# Side-chain changes in a nanobody designed against a MutL dimerisation domain

The starting design was a 123-residue nanobody modelled against a MutL C-terminal dimerisation domain-containing protein from a Deltaproteobacteria bacterium.

Target sequence: MLDWCFIDQCALHQLLLYETFIEAIQKKQVPAETFKAALLLELTPQESVMLEQHLEPISLSGFAVSPFGGNTFAVNSIPNFLIEDQVNKVISAILDRLALFRKGGHFEEIFRNIALTVAEFASIKPEQMLKIEEMECLLAQWETLGRSFILNAGYSVFS

Starting nanobody: QVQLVESGGGLVQAGGSLRLSCAASGAASGLEQMTWFRQAPGKEREFVAAVNLSDGSTTYLPSVKGRFTISRDNAKNTVYLQMSSLKPEDTAVYYCGGVMRDPSRKNRRLLYWGQGTQVTVSS

A model of the two together, with the target as the first chain:
């Protein structure tokens, strides 16, 4: 059992978001926020090819993205964990991560990398320290999920 | 804010022609580009043609190049898609889209579109 004094709040929140998002993808029930007007996303030629090759798994992950012509894509919705201002950076980060797969990867590996990226963008940042009540809620949720994955790269909870 | 209304769809035999219209209203003065898309049943939405409203340049989906022509009315805020030599695979709902820059957020472009008009090409 990990010592509670060493639990990184940011890593715990990322893990919780990751597991929640993976479960939503598996159930095909990703909550998504639909925009009133689509956001136009300008990509590099390399990013455009990568996005077109992965449109289906990206769509199943709650991003409604469609070709708009050239290297431009229209984004109609995103997972509700994210905010509108993050769309360009999140999609670019997803594509960068997927580009590391030389053989296209397993279907589940693609979803894991999408979910990791989304969790990184949606999670609390170091400057947003949780209150004690919020931390206790996260720890209870983590115990309920079990310990399927730990991201332990950031802060010590010594303070 | 921007309202786009398509018209001119219908049923036509293969080899025939149709002219689609798209009227833009509301806050349409900021439009930079007008675009036609189509979506056939069970397929993803597909870009068809675009016209840049500042310089008049046009872009086409390769499979419709030479058969379709996008144009604008100099009376303004209306864009047409002249479709000729129609094929059964051109059957789809055709949507007009309008692109404008978000006035409240820099470097962000928004796409508005209408409710679409059905084009059916019988063989």
């Amino acid at each position: 059992m990990l010592d509670w004094c060493f639990i990184d709040q940011c890593a715990l929140h990322q893990l919780l978001l990751y597991e929640t998002f993976i479960e939503a993808i598996q159930k095909k029930q990703v909550p998504a926020e639909t925009f009133k007007a689509a956001l136009l996303l300008e990509l590099t030629p390399q990013e455009s090819v990568m996005l077109e090759q992965h449109l289906e798994p990206i769509s199943l992950s709650g991003f409604a993205v469609s070709p708009f012509g050239g290297n431009t894509f229209a984004v109609n919705s995103i997972p509700n964990f994210l905010i509108e201002d993050q769309v360009n950076k999140v999609i670019s980060a997803i594509l960068d991560r997927l580009a590391l797969f030389r053989k296209g990867g397993h279907f589940e590996e693609i979803f894991r990398n999408i979910a990791l990226t989304v969790a990184e963008f949606a999670s609390i940042k170091p400057e947003q320290m949780l209150k004690i009540e919020e931390m206790e809620c996260l720890l209870a949720q983590w115990e309920t999920l079990g310990r399927s994955f730990i991201l332990n790269a950031g802060y010590s909870v010594f303070s | 804010q921007v309202q786009l209304v398509e018209s001119g769809g219908g049923l036509v035999q293969a080899g025939g022609s149709l002219r689609l219209s798209c009227a833009a209203s509301g806050a349409a003065s900021g439009l930079e580009q007008m675009t036609w898309f189509r979506q056939a049943p069970g397929k993803e939405r597909e870009f068809v043609a675009a016209v840049n409203l500042s310089d008049g340049s046009t872009t086409y989906l390769p499979s419709v190049k030479g058969r379709f022509t996008i144009s604008r009315d100099n009376a303004k805020n209306t864009v047409y898609l002249q479709m000729s030599s129609l094929k059964p695979e051109d059957t789809a709902v055709y949507y007009c889209g309008g692109v404008m820059r978000d006035p409240s957020r820099k470097n962000r472009r928004l796409l508005y579109w209408g409710q679409g008009t059905q084009v059916t090409v019988s063989s």

The nanobody sat with its CDR3 loop along the target's Ala37 to Glu42 segment, pairing backbones at Ala38 and Leu40. Its arginines reached the target's Glu42, Glu84 and Asp85, while its Phe37, Val99 and Leu111 gathered around the target's Phe68.

All structures and binding effects described here were computed, and none is an experimental finding. Numbering runs sequentially along each chain and follows no antibody scheme. Each step mutated the parent sequence, meaning the best design up to that point. Mutated residues always belong to the binder, and the partners named for them to the target.

## 1. Arg109 to His

In CDR3, Arg109 lay against the target's Leu40, shared a backbone hydrogen bond with it and formed a salt bridge to Glu42. The histidine variant was predicted to lose affinity and was set aside. It could not be placed reliably, but a shorter, mostly neutral histidine would probably struggle to maintain the salt bridge.

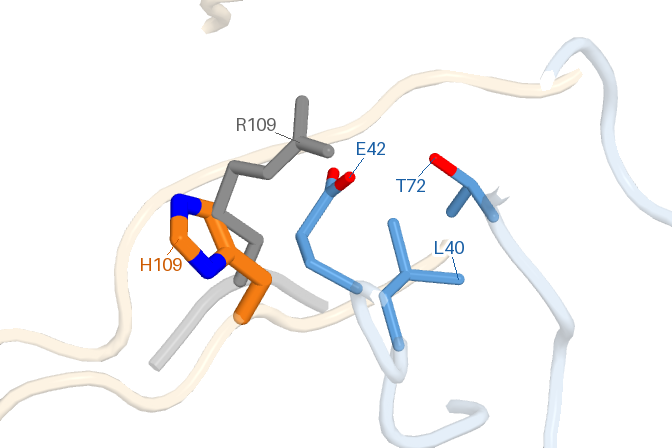
Arg109 to His near Leu40, Glu42 and Thr72, with the old side chain gray, the new one orange and target residues blue. Throughout, dashed lines are the polar contacts of just the one model drawn; the description keeps to bonds found in a majority of the models.

## 2. Leu111 to Phe

Leu111, also in CDR3, hydrogen-bonded to the backbone of the target's Ala38 and rested against Leu40 and Phe68. With phenylalanine, the computed result was a loss in affinity, and leucine stayed. No dependable binding arrangement emerged. The rigid ring may have fitted poorly into a space suited to leucine.

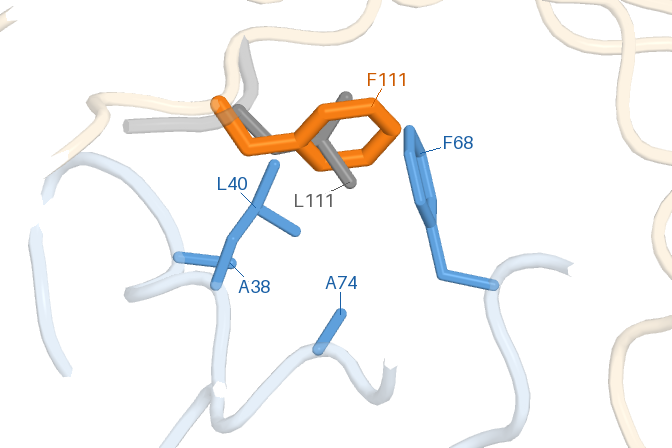
Leu111 to Phe, laid onto the earlier pose, near Ala38, Leu40, Phe68 and Ala74.

## 3. Gln33 to Leu

Gln33 in CDR1 only grazed the target's Phe68. Once it became leucine, the binder was expected to grip more tightly, and this variant became the parent sequence. Leu33 settled against Phe68, where a hydrocarbon side chain probably covered the aromatic ring better than a polar amide had.

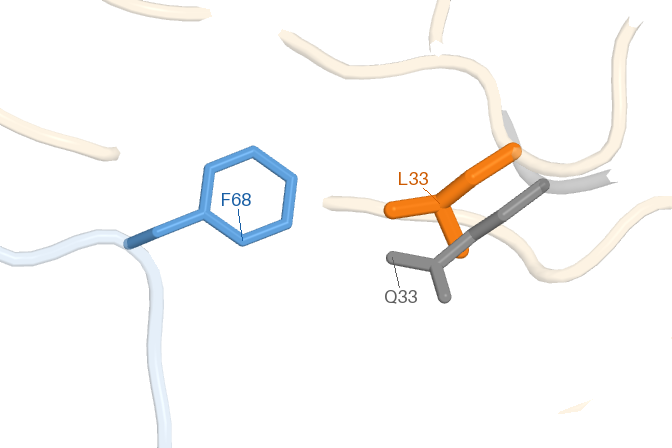
Gln33 to Leu beside the target's Phe68.

## 4. Leu110 to Ile

Leu110 in CDR3 leaned on the target's Leu39. In the isoleucine variant, predicted affinity decreased, so the parent sequence was retained. The binder adopted a different pose, with Ile110 against Trp4 and Phe6. Isoleucine branches closer to the backbone than leucine, which may have disfavored the existing loop arrangement in this sequence.

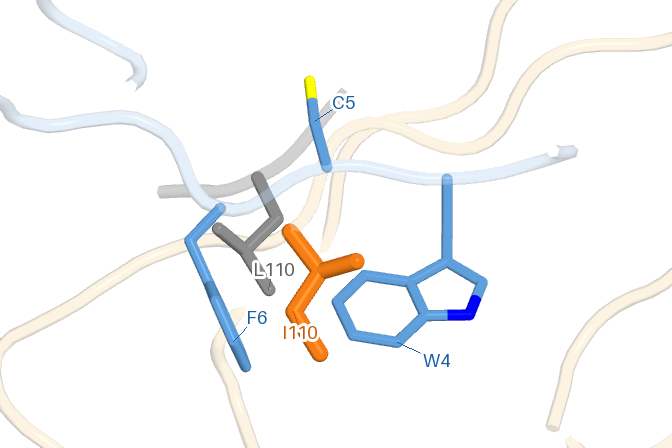
Leu110 to Ile near Trp4, Cys5 and Phe6, with the old binder laid onto the new pose.

## 5. Thr35 to Val, Arg108 to Lys and Leu111 to Asn

Thr35 in CDR1 touched the target's Phe68, Arg108 in CDR3 contacted Leu39 and paired with Glu84, and Leu111 lay among Ala38, Leu40 and Phe68. Modelled binding fell sharply, and the mutations were dropped. The resulting pose was uncertain. Placing polar asparagine on a hydrophobic patch was a plausible cost, although the three effects could not be separated.

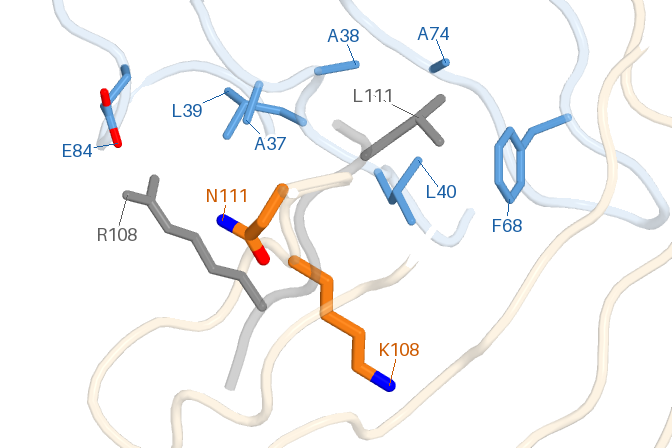
Arg108 to Lys and Leu111 to Asn near Ala38, Leu39, Leu40, Phe68 and Glu84.

## 6. Asn107 to Asp

Asn107 in CDR3 had no persistent partner on the target. The aspartate variant was predicted to gain affinity and became the parent sequence. Asp107 also lacked a lasting partner, so direct contacts did not explain the gain. Its negative charge might have steadied a loop crowded with arginine and lysine.

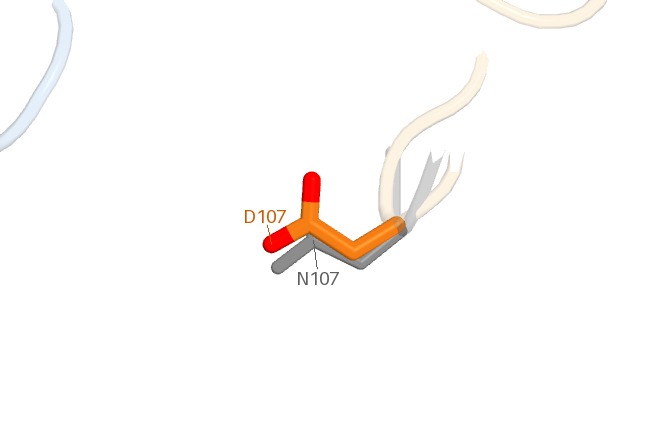
Asn107 to Asp, with no target residue close enough to be drawn.

## 7. Leu111 to Ala

Leu111 still paired with the backbone of the target's Ala38 and covered Leu40 and Phe68. For alanine, the calculation pointed to a large loss in affinity, and the mutation was rejected. No trustworthy pose was found. A methyl group probably left the hydrophobic patch unfilled, consistent with the phenylalanine result in suggesting that this site was sensitive to size and shape.

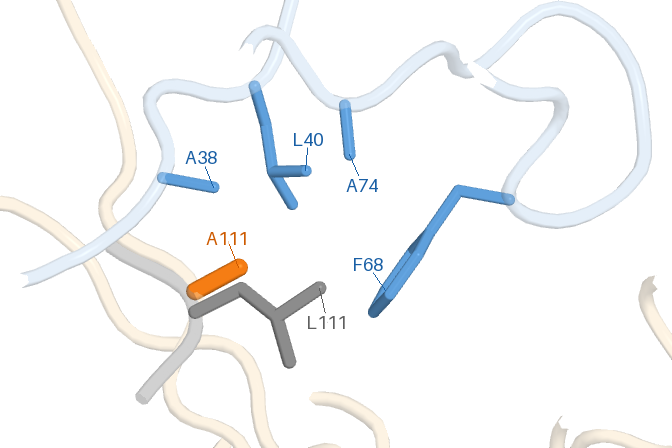
Leu111 to Ala near Ala38, Leu40, Phe68 and Ala74.

## 8. Leu33 to Met, Lys106 to Gly and Leu110 to Ile

Leu33 touched the target's Phe68, Lys106 in CDR3 had no regular partner, and Leu110 rested on Ala37 and Leu39. With all three mutations, the binder was expected to hold the target more tightly, and the variant became the parent sequence.

Met33 remained against Phe68 and Gly106 made no lasting contact, but the pose shifted. Ile110 took over the former role of Leu111, hydrogen-bonding to the Ala38 backbone and contacting Ala38, Leu40 and Phe68. Arg108 left Leu39 and Glu84 for Leu40 and Glu42, the former partners of Arg109. In effect, CDR3 had slipped along the target by one residue. The binder's Val99 lost Phe68, whereas its Ala50 gained that ring and its Phe47 and Thr59 reached Gly69.

Glycine's flexibility may have allowed the slip, but no single mutation could be credited. Ile110 had fared worse in step 4, so its value apparently depended on the surrounding sequence.

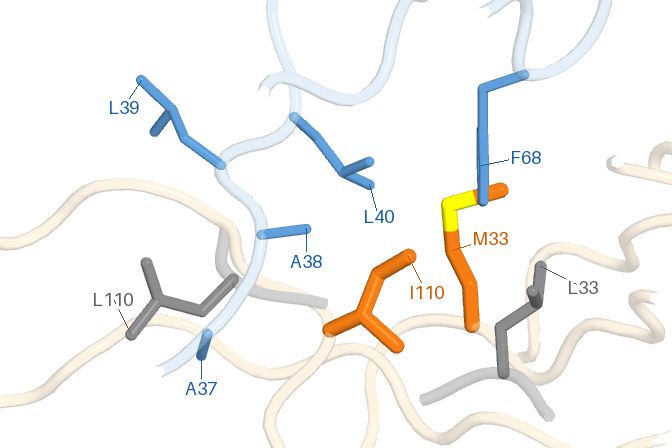
Leu110 to Ile and Leu33 to Met near Ala37, Ala38, Leu39, Leu40 and Phe68.

## 9. Arg105 to Lys, Asp107 to Val and Arg108 to Asn

Within CDR3, Arg105 formed salt bridges to the target's Glu84 and Asp85, Asp107 now touched Leu39, and Arg108 held Leu40 and Glu42. Predicted affinity decreased greatly in this variant, which was discarded.

Lys105 kept Glu84 and touched Leu39 but lost Asp85, Val107 stayed on Leu39, and Asn108 disengaged. Arg109 returned to Leu40 and Glu42, while the new contacts of Phe47, Ala50 and Thr59 disappeared. Together, the mutations seemed to undo the shift of step 8.

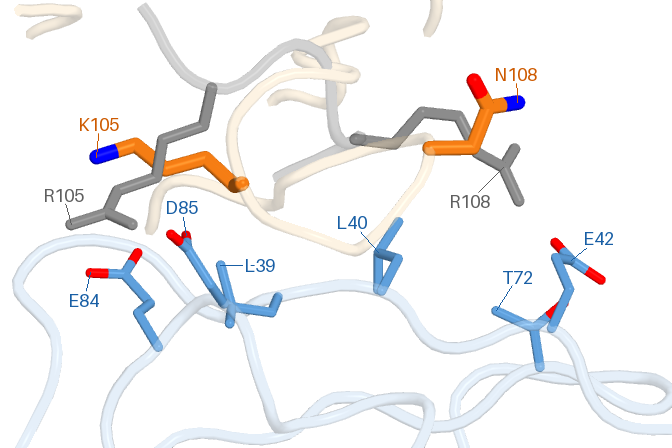
Arg105 to Lys and Arg108 to Asn near Leu39, Leu40, Glu42, Glu84 and Asp85.

## 10. Arg108 to Ile

Arg108 lay along the target's Leu40, bonded to its backbone and paired with Glu42. With isoleucine, modelled binding dropped steeply, and arginine was kept. The complex could not be modelled with confidence. Isoleucine offered hydrophobic surface but no charge, suggesting that the salt bridge mattered here, as it apparently had for Arg109 in step 1.

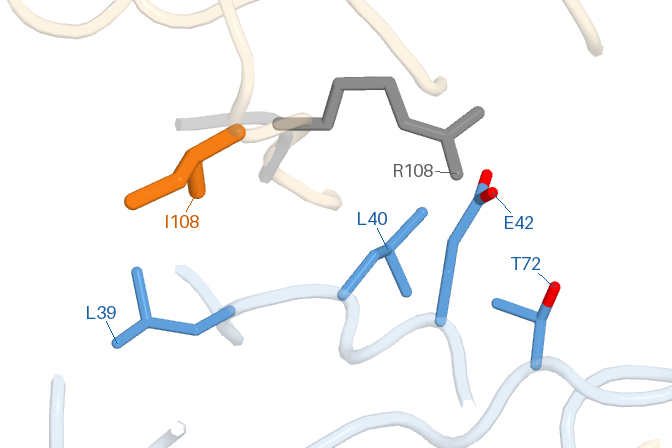
Arg108 to Ile near Leu39, Leu40, Glu42 and Thr72.

## 11. Leu111 to Ile

Since the shift, Leu111 had only brushed the target's Ala37. The isoleucine variant was predicted to lose much of its affinity and was not retained. It yielded no reliable pose, and so faint an original contact did not explain the loss. Branching next to the backbone may have disturbed the loop beside Ile110.

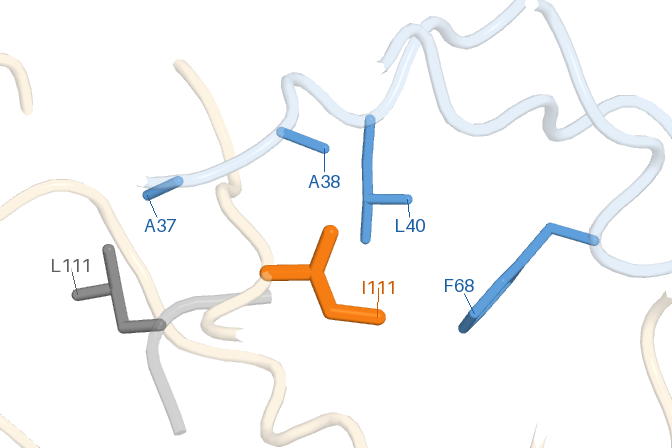
Leu111 to Ile near Ala37, Ala38, Leu40 and Phe68.

## 12. Ile110 to Val

Ile110 was bonded to the backbone of the target's Ala38 and nestled against Leu40 and Phe68. For valine, the computed outcome was a loss in affinity, so isoleucine remained. Val110 contacted only Ala37, and the pose moved. The binder's Arg109 bonded to the Leu40 backbone, Arg105 bonded to that of Ala37, and Val99 regained Phe68, while Phe47, Ala50 and Thr59 lost their recent contacts. One carbon shorter, valine was probably too small to secure the shifted arrangement.

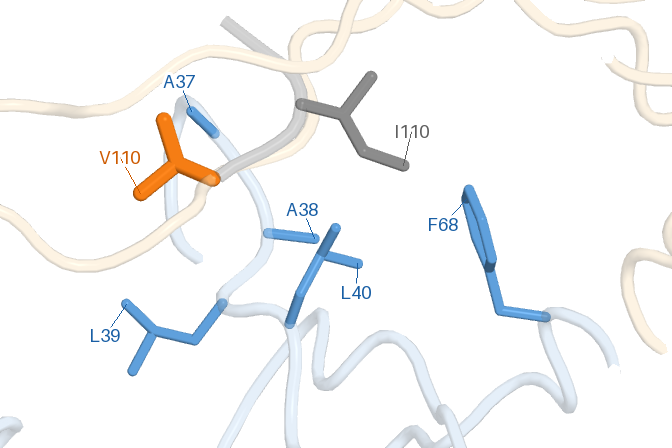
Ile110 to Val near Ala37, Ala38, Leu39, Leu40 and Phe68.

## 13. Arg108 to Val, Arg109 to Gly and Leu111 to Ile

Arg108 held the target's Leu40 and Glu42, and Leu111 skimmed Ala37. Arg109 lay over Ala37, Ala38 and Leu39, hydrogen-bonding to the Ala37 backbone and pairing with Glu84. Once mutated, the binder was expected to grip far more loosely, and the parent sequence stood.

In a different pose, Val108 made only glancing contacts, Gly109 bonded to the Ala38 backbone, and Ile111 rested on Ala37 and Ala38. Removing both arginines' salt bridges probably contributed, although Ile111 alone had already proved costly.

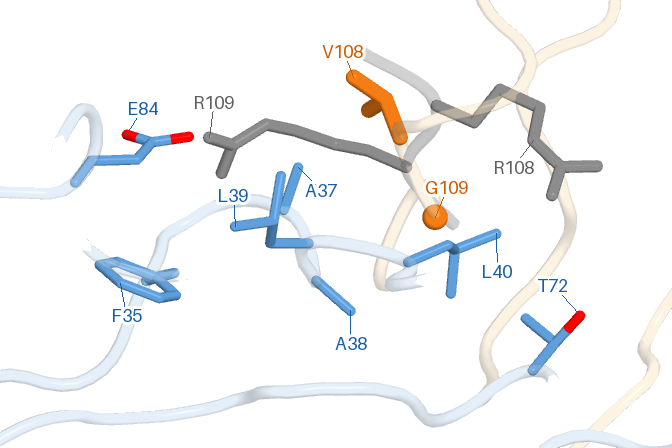
Arg109 to Gly and Arg108 to Val near Ala37, Ala38, Leu39, Leu40 and Glu84.

## 14. Leu111 to Ala

Leu111 remained in marginal contact with the target's Ala37. In the alanine variant, predicted affinity increased, and it became the parent sequence. Ala111 was equally peripheral, so no new contact accounted for the gain.

The same mutation had been very damaging in step 7, when Leu111 covered Leu40 and Phe68. With Ile110 now doing that job, alanine may have removed needless bulk without the backbone constraint of isoleucine.

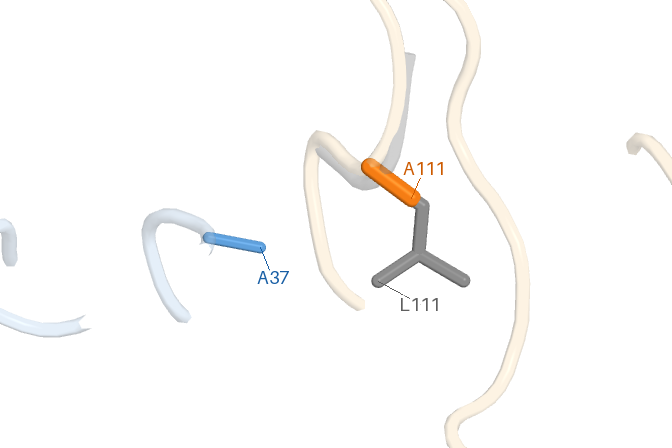
Leu111 to Ala beside the target's Ala37.

## 15. Val99 to Leu, Arg109 to Ile and Ile110 to Trp

Val99 in CDR3 touched the target's Leu40, Arg109 engaged Ala37, Leu39 and Glu84, and Ile110 sat among Ala38, Leu40 and Phe68. Modelled binding went down markedly, and the mutations were abandoned. No convincing pose remained. Crowding by tryptophan and leucine and loss of the arginine's charge were both plausible causes, but neither was isolated.

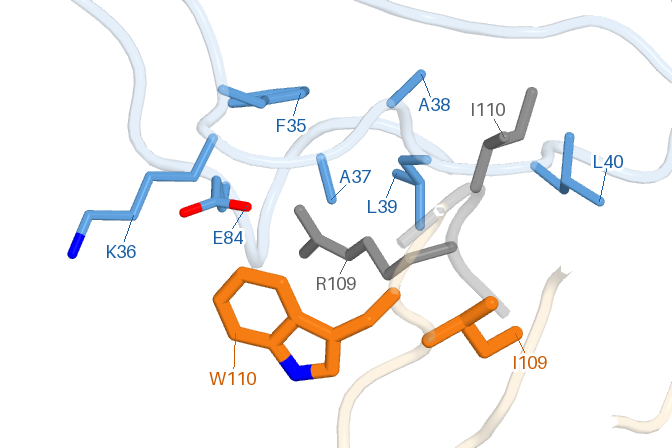
Arg109 to Ile and Ile110 to Trp, laid onto the earlier pose, near Ala37, Ala38, Leu39, Leu40 and Glu84.

## 16. Arg108 to Glu

Arg108 retained its hold on the target's Leu40 and its salt bridge to Glu42. The glutamate variant was predicted to lose affinity heavily and was rejected. Its placement was unresolved, but charge reversal would be expected to replace attraction to Glu42 with repulsion.

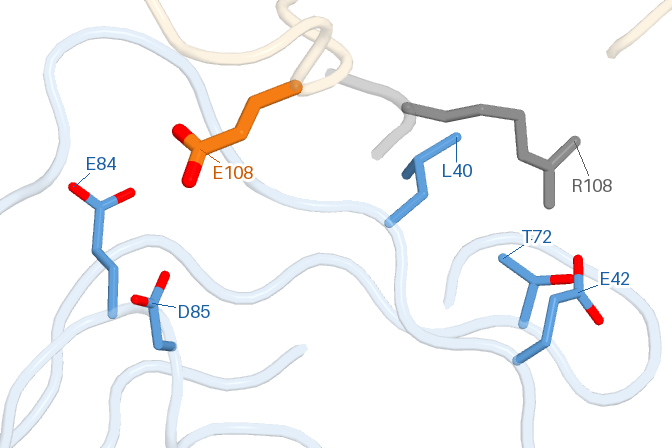
Arg108 to Glu, laid onto the earlier pose, near Leu40, Glu42, Glu84 and Asp85.

## 17. Asp55 to Ser, Arg108 to Leu and Ile110 to Leu

Asp55 in CDR2 had no stable partner, Arg108 engaged the target's Leu40 and Glu42, and Ile110 engaged Ala38, Leu40 and Phe68. The calculation indicated a large loss in affinity, leaving the parent sequence unchanged. The binder had no well-defined pose. Losing Arg108 was a likely contributor, given steps 10 and 16, but the other mutations could not be judged separately.

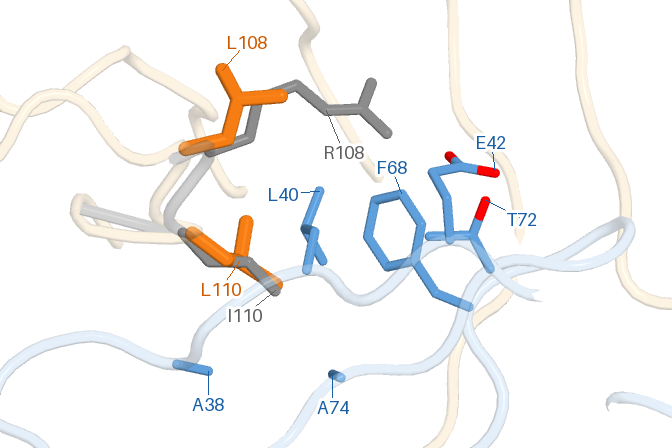
Arg108 to Leu and Ile110 to Leu, laid onto the earlier pose, near Ala38, Leu40, Glu42 and Phe68.

## The resulting design

The best design came from step 14 and carried Gln33 to Met, Lys106 to Gly, Asn107 to Asp, Leu110 to Ile and Leu111 to Ala. It was predicted to bind far better than the starting nanobody, with a confidently modelled interface.

Final nanobody: QVQLVESGGGLVQAGGSLRLSCAASGAASGLEMMTWFRQAPGKEREFVAAVNLSDGSTTYLPSVKGRFTISRDNAKNTVYLQMSSLKPEDTAVYYCGGVMRDPSRGDRRIAYWGQGTQVTVSS

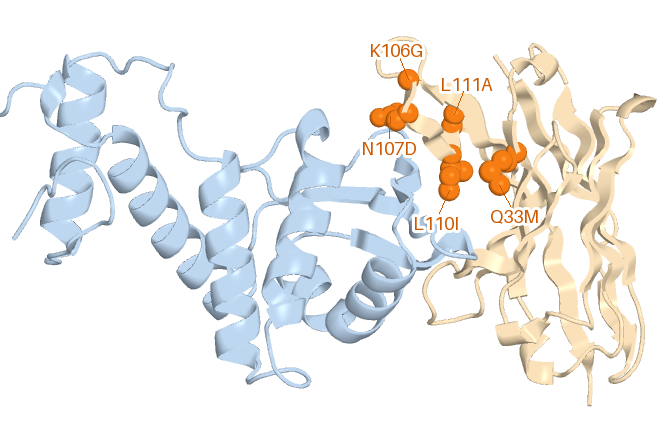
The final complex, with the target pale blue, the binder pale orange and side chains that differ from the start as orange spheres.

## What the target wants from a binder

The predictions favored a CDR3 that paired with the target's backbone at Ala38 and Leu40 and placed a medium-sized aliphatic side chain against Leu40 and Phe68. Ile110 filled this role in the final design, as Leu111 had at the start. The binder's Met33, Thr35, Phe37, Phe47 and Ala50 completed a largely nonpolar surround for Phe68, with Val99 on the target's Leu40 and Thr59 on its Gly69.

The target's acidic residues favored long, positively charged partners: Arg108 for Glu42, Arg109 for Glu84, and Arg105 for Glu84 and Asp85. The evidence was strongest for Arg108, since the other two were replaced in these roles only alongside further mutations.

The predictions argued against neutral or acidic residues facing Glu42, against smaller or aromatic replacements for the aliphatic anchor, and against isoleucine at binder position 111. Alanine was favored there only after Ile110 had taken over the hydrophobic patch, so the preferred side chain at each position depended on how the loop lined up with the target.